Side-chain replacements in a nanobody against a Lactobacillaceae heme-binding protein

An arginine projecting from a helix was the most distinctive residue of this site on a heme-binding protein from Lactobacillaceae, offering both a charged tip to pair with and a long stem to lie against. All structures and binding outcomes described here came from computational prediction, and none was measured.

Target sequence: MTKYVQNRQDITLVLASQMISYGIKQATANNVQVSISVINMSGKLKAFVQMDDAAPVSVQVAIDKATSAVLLQDDSGVFESFVNDGQPAMMTTPGVLPLRGGVPIRINNSIIGAVGVSGSTSEGDLALSRSIAIYANKLIEDNQ

Starting nanobody: EVQLVESGGGLVQAGGSLRLSCVASGIDIKNHIMAWYRQPPGNERDWVATIVEEDAEYADSVKGRFTVSRDNAKNTLYLQMNSLEPEDTATYYCWDLANKIWGQGTLVTVSS

A model of the two together, with the target as the first chain:
């Protein structure tokens, strides 16, 4: 059977909004001020927050990290490692930011969107984006 | 003074198991996002796992073999490593987001 169309799942506003609320709670509890973005499968902004003391640069960087995770279909940190491990020309890849802190949200093996965090250290941004992904996965699992 | 101290590393044969501990002092880790990282010889420090309360996420390379847990009464983070492979050879570090501190690391060597 030849397939001319396919279905892809995409993140809903309900999930994206709950991810943002959880992210603010976790950032506050862990003494960081960040911007948090949720990007859908079209590579477009679904939800966003900038905490009051998050540096202005963190706004676009959080968006670009999550966008990169959707475009790469993988953690943005994988691309960071690729660049840092001797492929610096890859920094010219359009629309992709080689900085960790962008993490896809998965159902089984399918990606439905991504979360991006910026405003702390690179480890802190990754830890927060991972924590939000864990929370999103719990919400998806509990709703099944 | 705020400090994380890892222990439990050592030499183990492939297929074996080890349990690492990360004891925190000067802080209460109960509500902290914490992580394990590892640095293989001659390579960058790689993310292994993140724990939030009782829930965790793992790097694909260790999923199903490693389990992170926390004992709040002992103020200790654990990493249970099963089915160890030579590729798991590394110095393992615990890390606390809230204080942005690393432990000094514990060496794990997995022999063929």
């Amino acid at each position: 059977m030849t397939k001319y169309v396919q279905n892809r799942q995409d993140i809903t506003l309900v999930l994206a909004s709950q991810m943002i609320s959880y992210g603010i709670k976790q950032a506050t509890a862990n003494n960081v001020q960040v911007s948090i973005s949720v990007i859908n499968m079209s590579g477009k902004l679904k939800a966003f927050v900038q905490m009051d003391d998050a540096a202005p640069v963190s706004v676009q960087v959080a968006i670009d990290k999550a966008t990169s995770a959707v475009l790469l279909q993988d953690d943005s940190g994988v691309f960071e490692s690729f660049v840092n491990d001797g492929q610096p020309a890859m920094m010219t890849t359009p629309g992709v930011l080689p900085l960790r802190g962008g993490v896809p949200i998965r159902i089984n093996n399918s990606i439905i969107g991504a979360v991006g965090v910026s405003g702390s250290t690179s480890e802190g941004d990754l830890a927060l984006s991972r924590s939000i992904a864990i929370y999103a996965n719990k919400l998806i699992e509990d709703n099944q | 003074e705020v400090q994380l101290v890892e222990s439990g590393g050592g030499l183990v044969q492939a297929g074996g198991s080890l349990r690492l501990s990360c004891v925190a002092s000067g802080i209460d880790i109960k509500n902290h996002i914490m992580a394990w990282y590892r640095q293989p010889p001659g390579n960058e420090r790689d993310w292994v796992a993140t724990i939030v309360e009782e829930d965790a996420e793992y790097a694909d390379s260790v999923k199903g073999r490693f389990t992170v847990s926390r004992d709040n009464a002992k103020n200790t983070l654990y990493l249970q490593m099963n089915s160890l492979e030579p590729e798991d050879t590394a110095t393992y570090y615990c890390w606390d987001l809230a204080n942005k501190i690393w432990g000094q690391g514990t060496l794990v060597t997995v022999s063929s």

Numbering is sequential along each chain and follows no antibody scheme. In the starting model that arginine, target Arg130, formed a salt bridge with binder Glu57 and lay against binder Trp47 and Thr50. The nanobody's CDR2 reached along the helix to target Ile134 and Lys138, while CDR1 and CDR3 covered target Asn30 and the stretch from Glu123 to Ser131. Each candidate was compared with the parent, meaning the best design up to that point. All replacements were in the binder.

Candidate 1. A56S in CDR2 left predicted binding essentially unchanged. Alanine only grazed target Ile134, and serine did the same, so the added hydroxyl apparently found nothing useful to do. The starting design remained the parent.

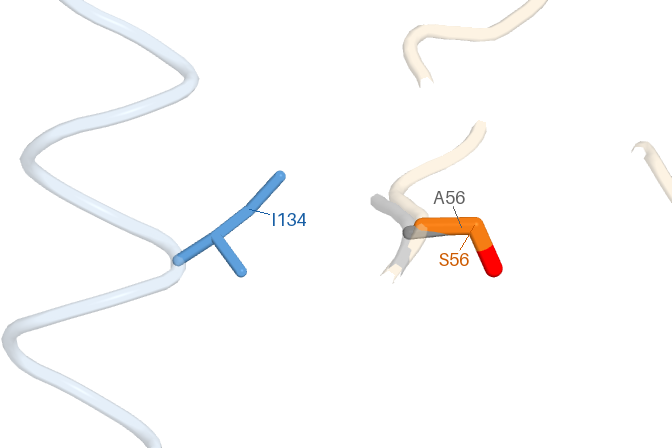
A56S beside target Ile134, with the old side chain in gray, the new one in orange and the target in blue. In every panel, a dashed line is a polar contact in that particular model; the text goes by what most predictions agree on, which may be fewer bonds.

Candidate 2. W95R in CDR3 was computed to be strongly unfavorable and was dropped. The tryptophan had rested on target Glu123, Gly124 and Ala127, whereas the arginine variant could not be placed reliably. Arginine might seem a natural partner for the glutamate, but the small glycine and alanine probably leave a surface better suited to a broad ring.

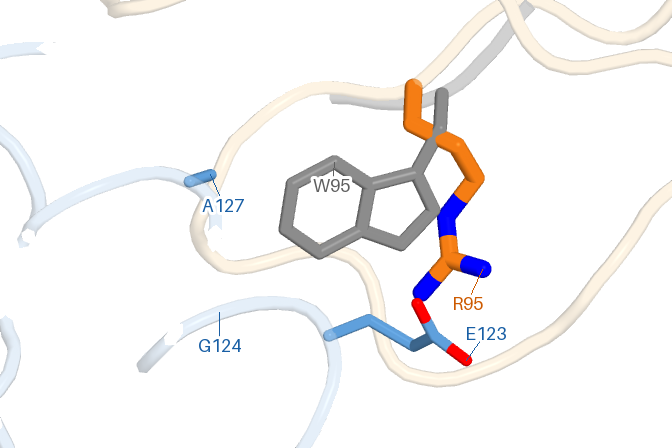
W95R with target Glu123, Gly124 and Ala127.

Candidate 3. N31Y and I33L in CDR1, with L97F in CDR3, underperformed badly in silico. In the parent, binder Asn31 brushed target Asn30, while binder Ile33 made a backbone hydrogen bond to it and also lay against target Gln26, Ala127 and Ser131. Binder Leu97 covered target Asn30, Gly124 and Leu128. No dependable binding mode emerged, so blame could not be assigned, and the parent stayed.

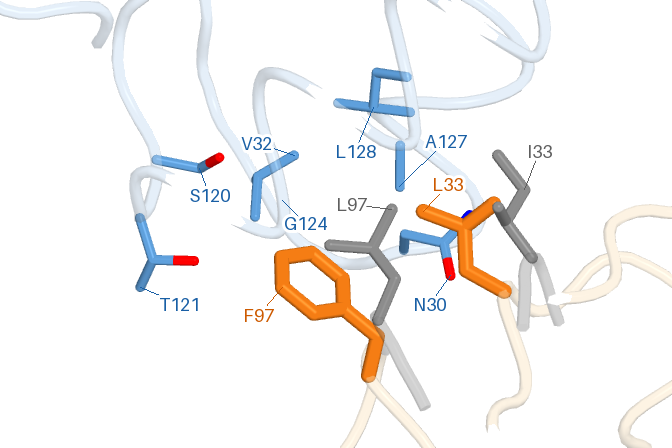
I33L and L97F near target Asn30, Val32, Gly124, Ala127 and Leu128.

Candidate 4. With I33R and the CDR2 replacement D55N, predicted binding was greatly reduced. The first put a long, charged side chain where isoleucine had met target Ala127 and Ser131, and the second removed the charge that paired with target Lys138. Either could explain why the modelled complex became uncertain. Neither was kept.

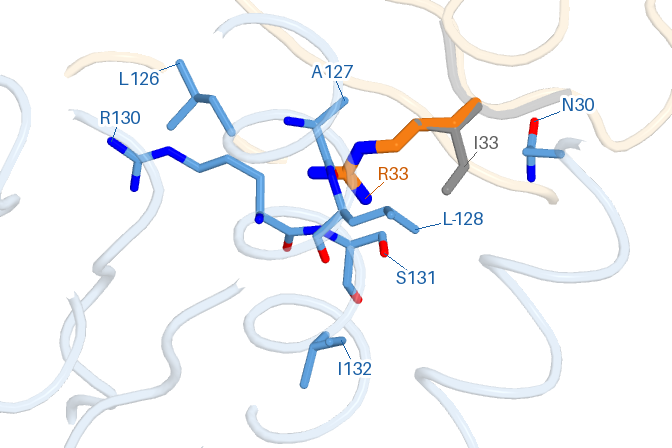
I33R laid onto the parent's pose, near target Asn30, Ala127, Arg130 and Ser131.

Candidate 5. D55G outperformed the parent in silico and was carried forward. It gave up the salt bridge to target Lys138 and kept only a light touch on target Ile134. Nearby, binder Val52 gained contact with Ile134 as binder Glu57 lost it, and binder Glu53 hydrogen-bonded to target Gln26. Binder Ile33 shifted from target Gln26 to Leu128, and binder Trp47 left target Leu126. Glycine's backbone freedom may have let CDR2 settle in a way that outweighed the lost charge pair.

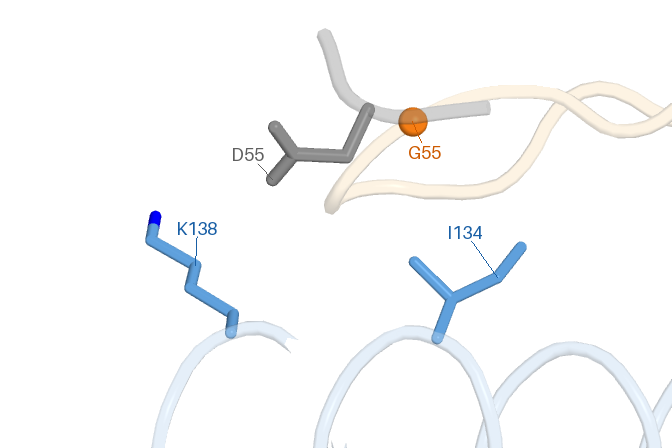
D55G with target Ile134 and Lys138.

Candidate 6. Combining I33N, E54V and G55I was expected to hurt severely. It made a nonpolar contact with target Ala127 and Leu128 polar, and put a branched side chain in place of the glycine. It also removed binder Glu54, which had lain against target Tyr22 and Tyr135 and formed a salt bridge with target Lys138. Without a trustworthy pose these effects could not be separated, and the set was discarded.

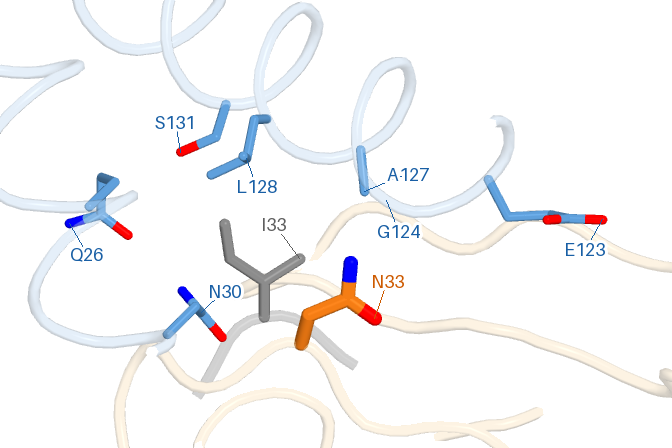
I33N among target Gln26, Asn30, Ala127, Leu128 and Ser131.

Candidate 7. L97G sharply reduced predicted binding and was rejected. Leucine had covered target Asn30, Gly124 and Leu128, but glycine scarcely reached Asn30. The loss spread, as binder Tyr37 came off target Glu123 and binder Trp95 came off both Glu123 and Gly124. Bulk at position 97 therefore seemed to help seat the nearby aromatic rings as well.

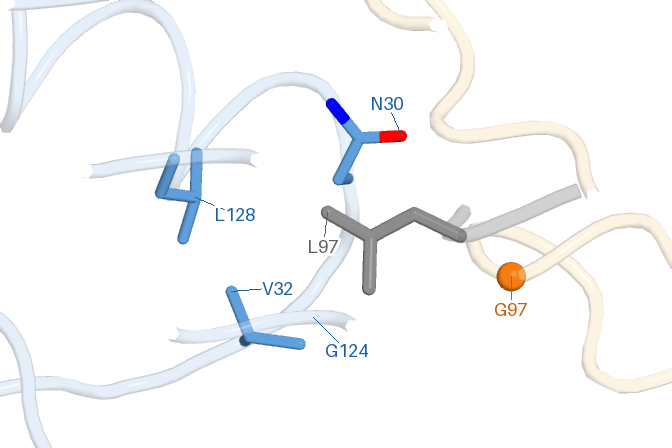
L97G with target Asn30, Val32, Gly124 and Leu128.

Candidate 8. The pair W95Y and L97T was computed to be unfavorable, so the parent stood. Binder Tyr95 kept target Glu123 and hydrogen-bonded to target Thr121, but no longer covered Gly124 or Ala127. Binder Thr97 met target Asn30 and Ala127 without reaching Gly124 or Leu128. Hydrogen bonds elsewhere were both gained and lost. The new polar contacts probably did not repay the loss of nonpolar coverage.

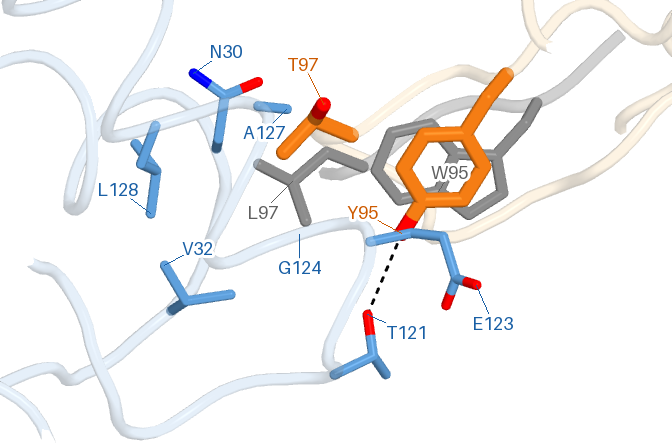
W95Y and L97T near target Asn30, Thr121, Glu123, Ala127 and Leu128.

Candidate 9. N31H, I33T and G55D together underperformed by a wide margin in silico and were not kept. Binder His31 made no lasting contact, and binder Thr33 added a hydrogen bond to target Asn30 but lost target Leu128 and Ser131. Binder Asp55 recovered its salt bridge to target Lys138, while binder Val52, Glu53 and Glu54 lost their contacts with target Ile134, Gln26 and Tyr22, respectively. This partly reversed candidate 5, although the threonine may have contributed too.

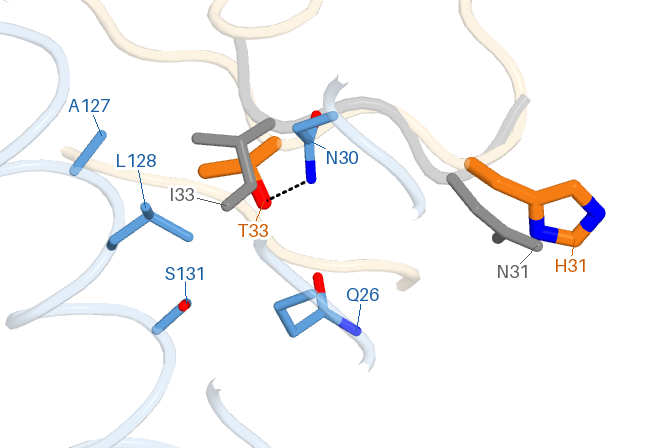
N31H and I33T with target Gln26, Asn30, Ala127, Leu128 and Ser131.

Candidate 10. Predicted binding was much reduced by L97R, and leucine stayed. The variant had no well-defined position on the target. A likely reason is that a charged group was costly to bury where leucine had met target Gly124 and Leu128.

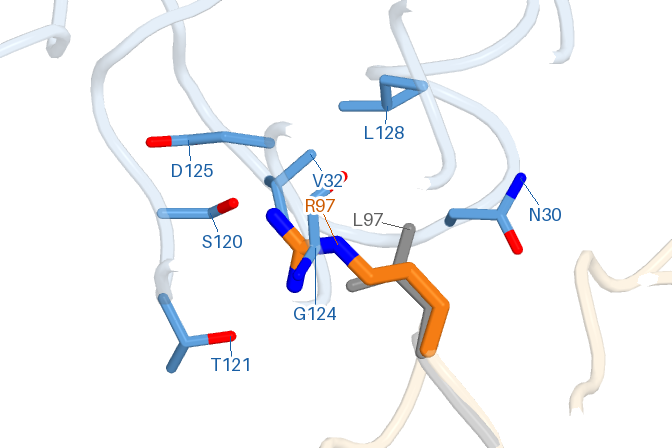
L97R laid onto the parent's pose, near target Asn30, Val32, Gly124, Asp125 and Leu128.

Candidate 11. A98P in CDR3 was expected to hurt and was set aside. Proline still lay against target Asn30, but alanine's backbone hydrogen bond to target Asn31 disappeared. Proline has no amide hydrogen and restricts the backbone, either of which could account for that. Meanwhile CDR2 traded a hydrogen bond to target Gln26 for one to target Tyr22.

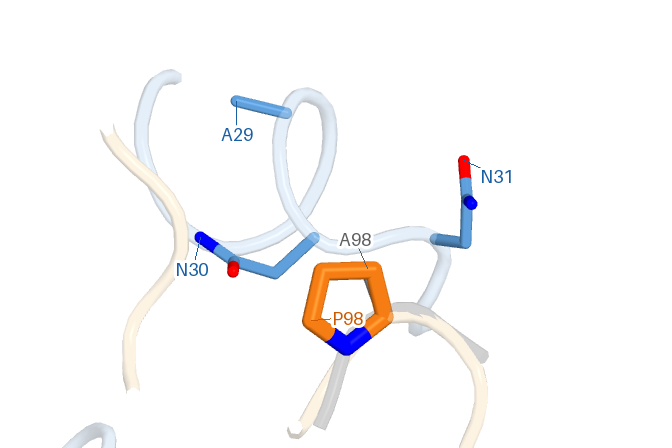
A98P with target Ala29, Asn30 and Asn31.

Candidate 12. H32S in CDR1 improved predicted binding, giving a new parent. Histidine had only skimmed target Asn30, whereas serine hydrogen-bonded to it. Binder Trp47 and Thr50 gained contact with target Leu126 and Arg130, respectively, and binder Glu54 bonded to target Tyr22, although binder Glu53 let go of target Gln26. The smaller side chain may have allowed a closer fit.

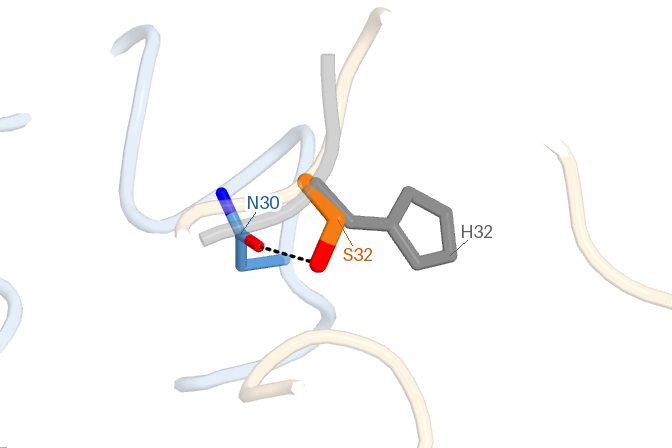
H32S beside target Asn30.

Candidate 13. L97F with A98K was computed to be favorable, and both were carried forward. In this parent leucine touched target Asn30 and Leu128, and phenylalanine extended that to Val32, Gly124 and Ala127. Binder Lys98 kept alanine's contact and backbone bond with target Asn30 but not the bond to target Asn31. Binder Ser32 and Ile33 both lost hold of Asn30. Fuller coverage by the ring is a plausible explanation, but L97F was never tested alone and had also been part of candidate 3, so context apparently mattered.

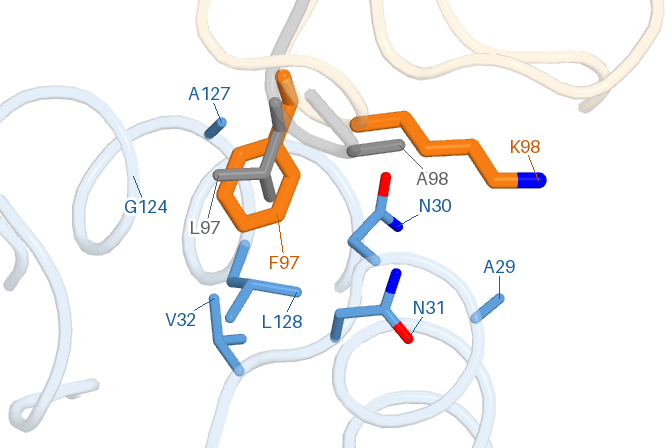
L97F and A98K near target Asn30, Asn31, Val32, Gly124, Ala127 and Leu128.

Candidate 14. S32Y, I33N and E57D outperformed the parent in silico, and all were adopted. Neither serine nor tyrosine at binder position 32 held a stable contact. Binder Asn33 lost isoleucine's contact with target Ser131 but stayed on target Ala127 and hydrogen-bonded to its backbone. In CDR2, the shorter Asp57 kept target Ile134 and the salt bridge to target Arg130, losing a hydrogen bond to target Asn137. These contacts did not clearly explain the gain, and I33N had fared differently in the company it kept in candidate 6.

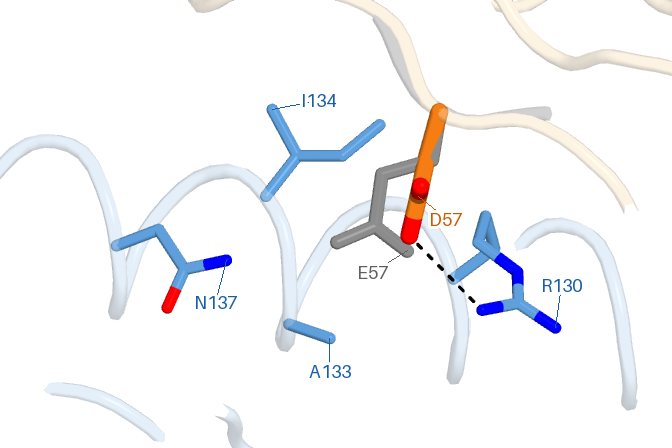
E57D with target Arg130, Ala133, Ile134 and Asn137.

Candidate 15. G55S was computed to be highly unfavorable, and glycine was retained. Glycine had hardly touched target Ile134, yet adding even this small side chain left no reliable pose. That suggests an effect on loop shape, since glycine adopts backbone angles that strain other residues. Aspartate had allowed a pose here in earlier designs, perhaps because its salt bridge partly compensated.

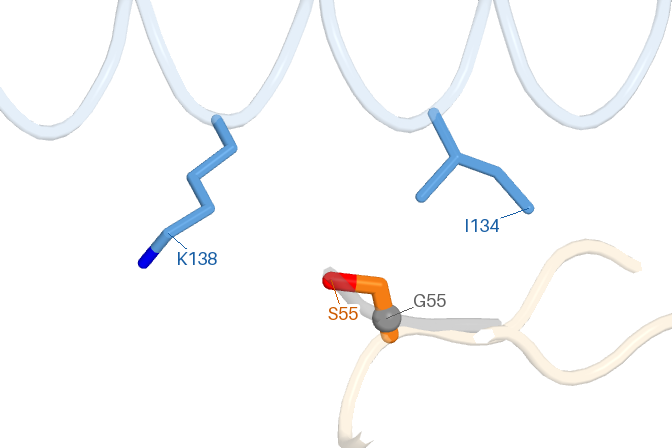
G55S laid onto the parent's pose, with target Ile134 and Lys138.

Candidate 16. G55N plus A56S heavily underperformed in silico and was discarded. Both original residues sat at the fringe of target Ile134, and the variant's placement was uncertain. Because A56S had been neutral in the starting design, losing the glycine was the likelier cause.

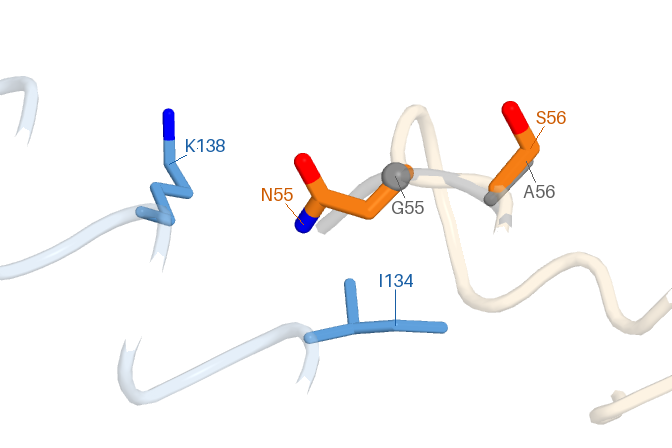
G55N and A56S laid onto the parent's pose, with target Ile134 and Lys138.

Candidate 17. With A56V, F97Q and K98Y, predicted binding was steeply reduced, so the parent stayed. Binder Val56 grazed target Ile134 as alanine had, and binder Tyr98 kept the backbone bond to target Asn30 while leaning on it and on Ala29. Binder Gln97 retained target Asn30 and Ala127 but lost Val32, Gly124 and Leu128, and binder Asn33 moved from target Ala127 to Gln26. Losing the phenyl ring was the most plausible cause, in line with candidates 7 and 10.

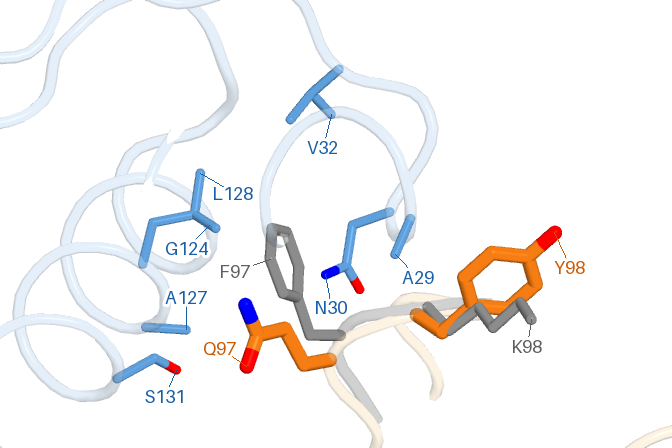
F97Q and K98Y near target Ala29, Asn30, Val32, Gly124, Ala127 and Leu128.

The best design overall was candidate 14, which far outperformed the starting nanobody in silico and had a confidently predicted interface. Relative to the start, it carried H32Y, I33N, D55G, E57D, L97F and A98K.

Final nanobody: EVQLVESGGGLVQAGGSLRLSCVASGIDIKNYNMAWYRQPPGNERDWVATIVEEGADYADSVKGRFTVSRDNAKNTLYLQMNSLEPEDTATYYCWDFKNKIWGQGTLVTVSS

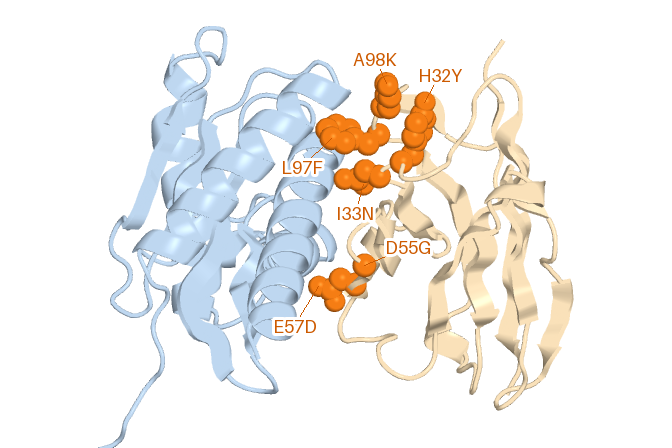
The whole final complex, with the target in pale blue, the binder in pale orange and the side chains that differ from the start as orange spheres.

Against this target, the predictions favored large nonpolar side chains in CDR3: tryptophan at binder position 95 over target Glu123 and Ala127, and leucine or phenylalanine at 97 against target Asn30 and Leu128, with phenylalanine doing best alongside Lys98. Position 98 offered a backbone hydrogen bond to target Asn30. Position 33 covered target Ala127 with isoleucine or, in the final context, asparagine, though it was never varied alone. Framework aromatics completed this face, with binder Tyr37 and Trp102 on target Glu123 and binder Trp47 on target Leu126 and Arg130.

In CDR2, the predictions favored glycine at 55, and the best design kept an acidic side chain at 57 for target Arg130, valine at 52 on target Ser131 and Ile134, and glutamate at 54 by target Tyr22 and Lys138. They argued against arginine at 95, a tiny, polar or charged residue at 97, proline at 98, and giving up the glycine at 55, even in exchange for a salt bridge.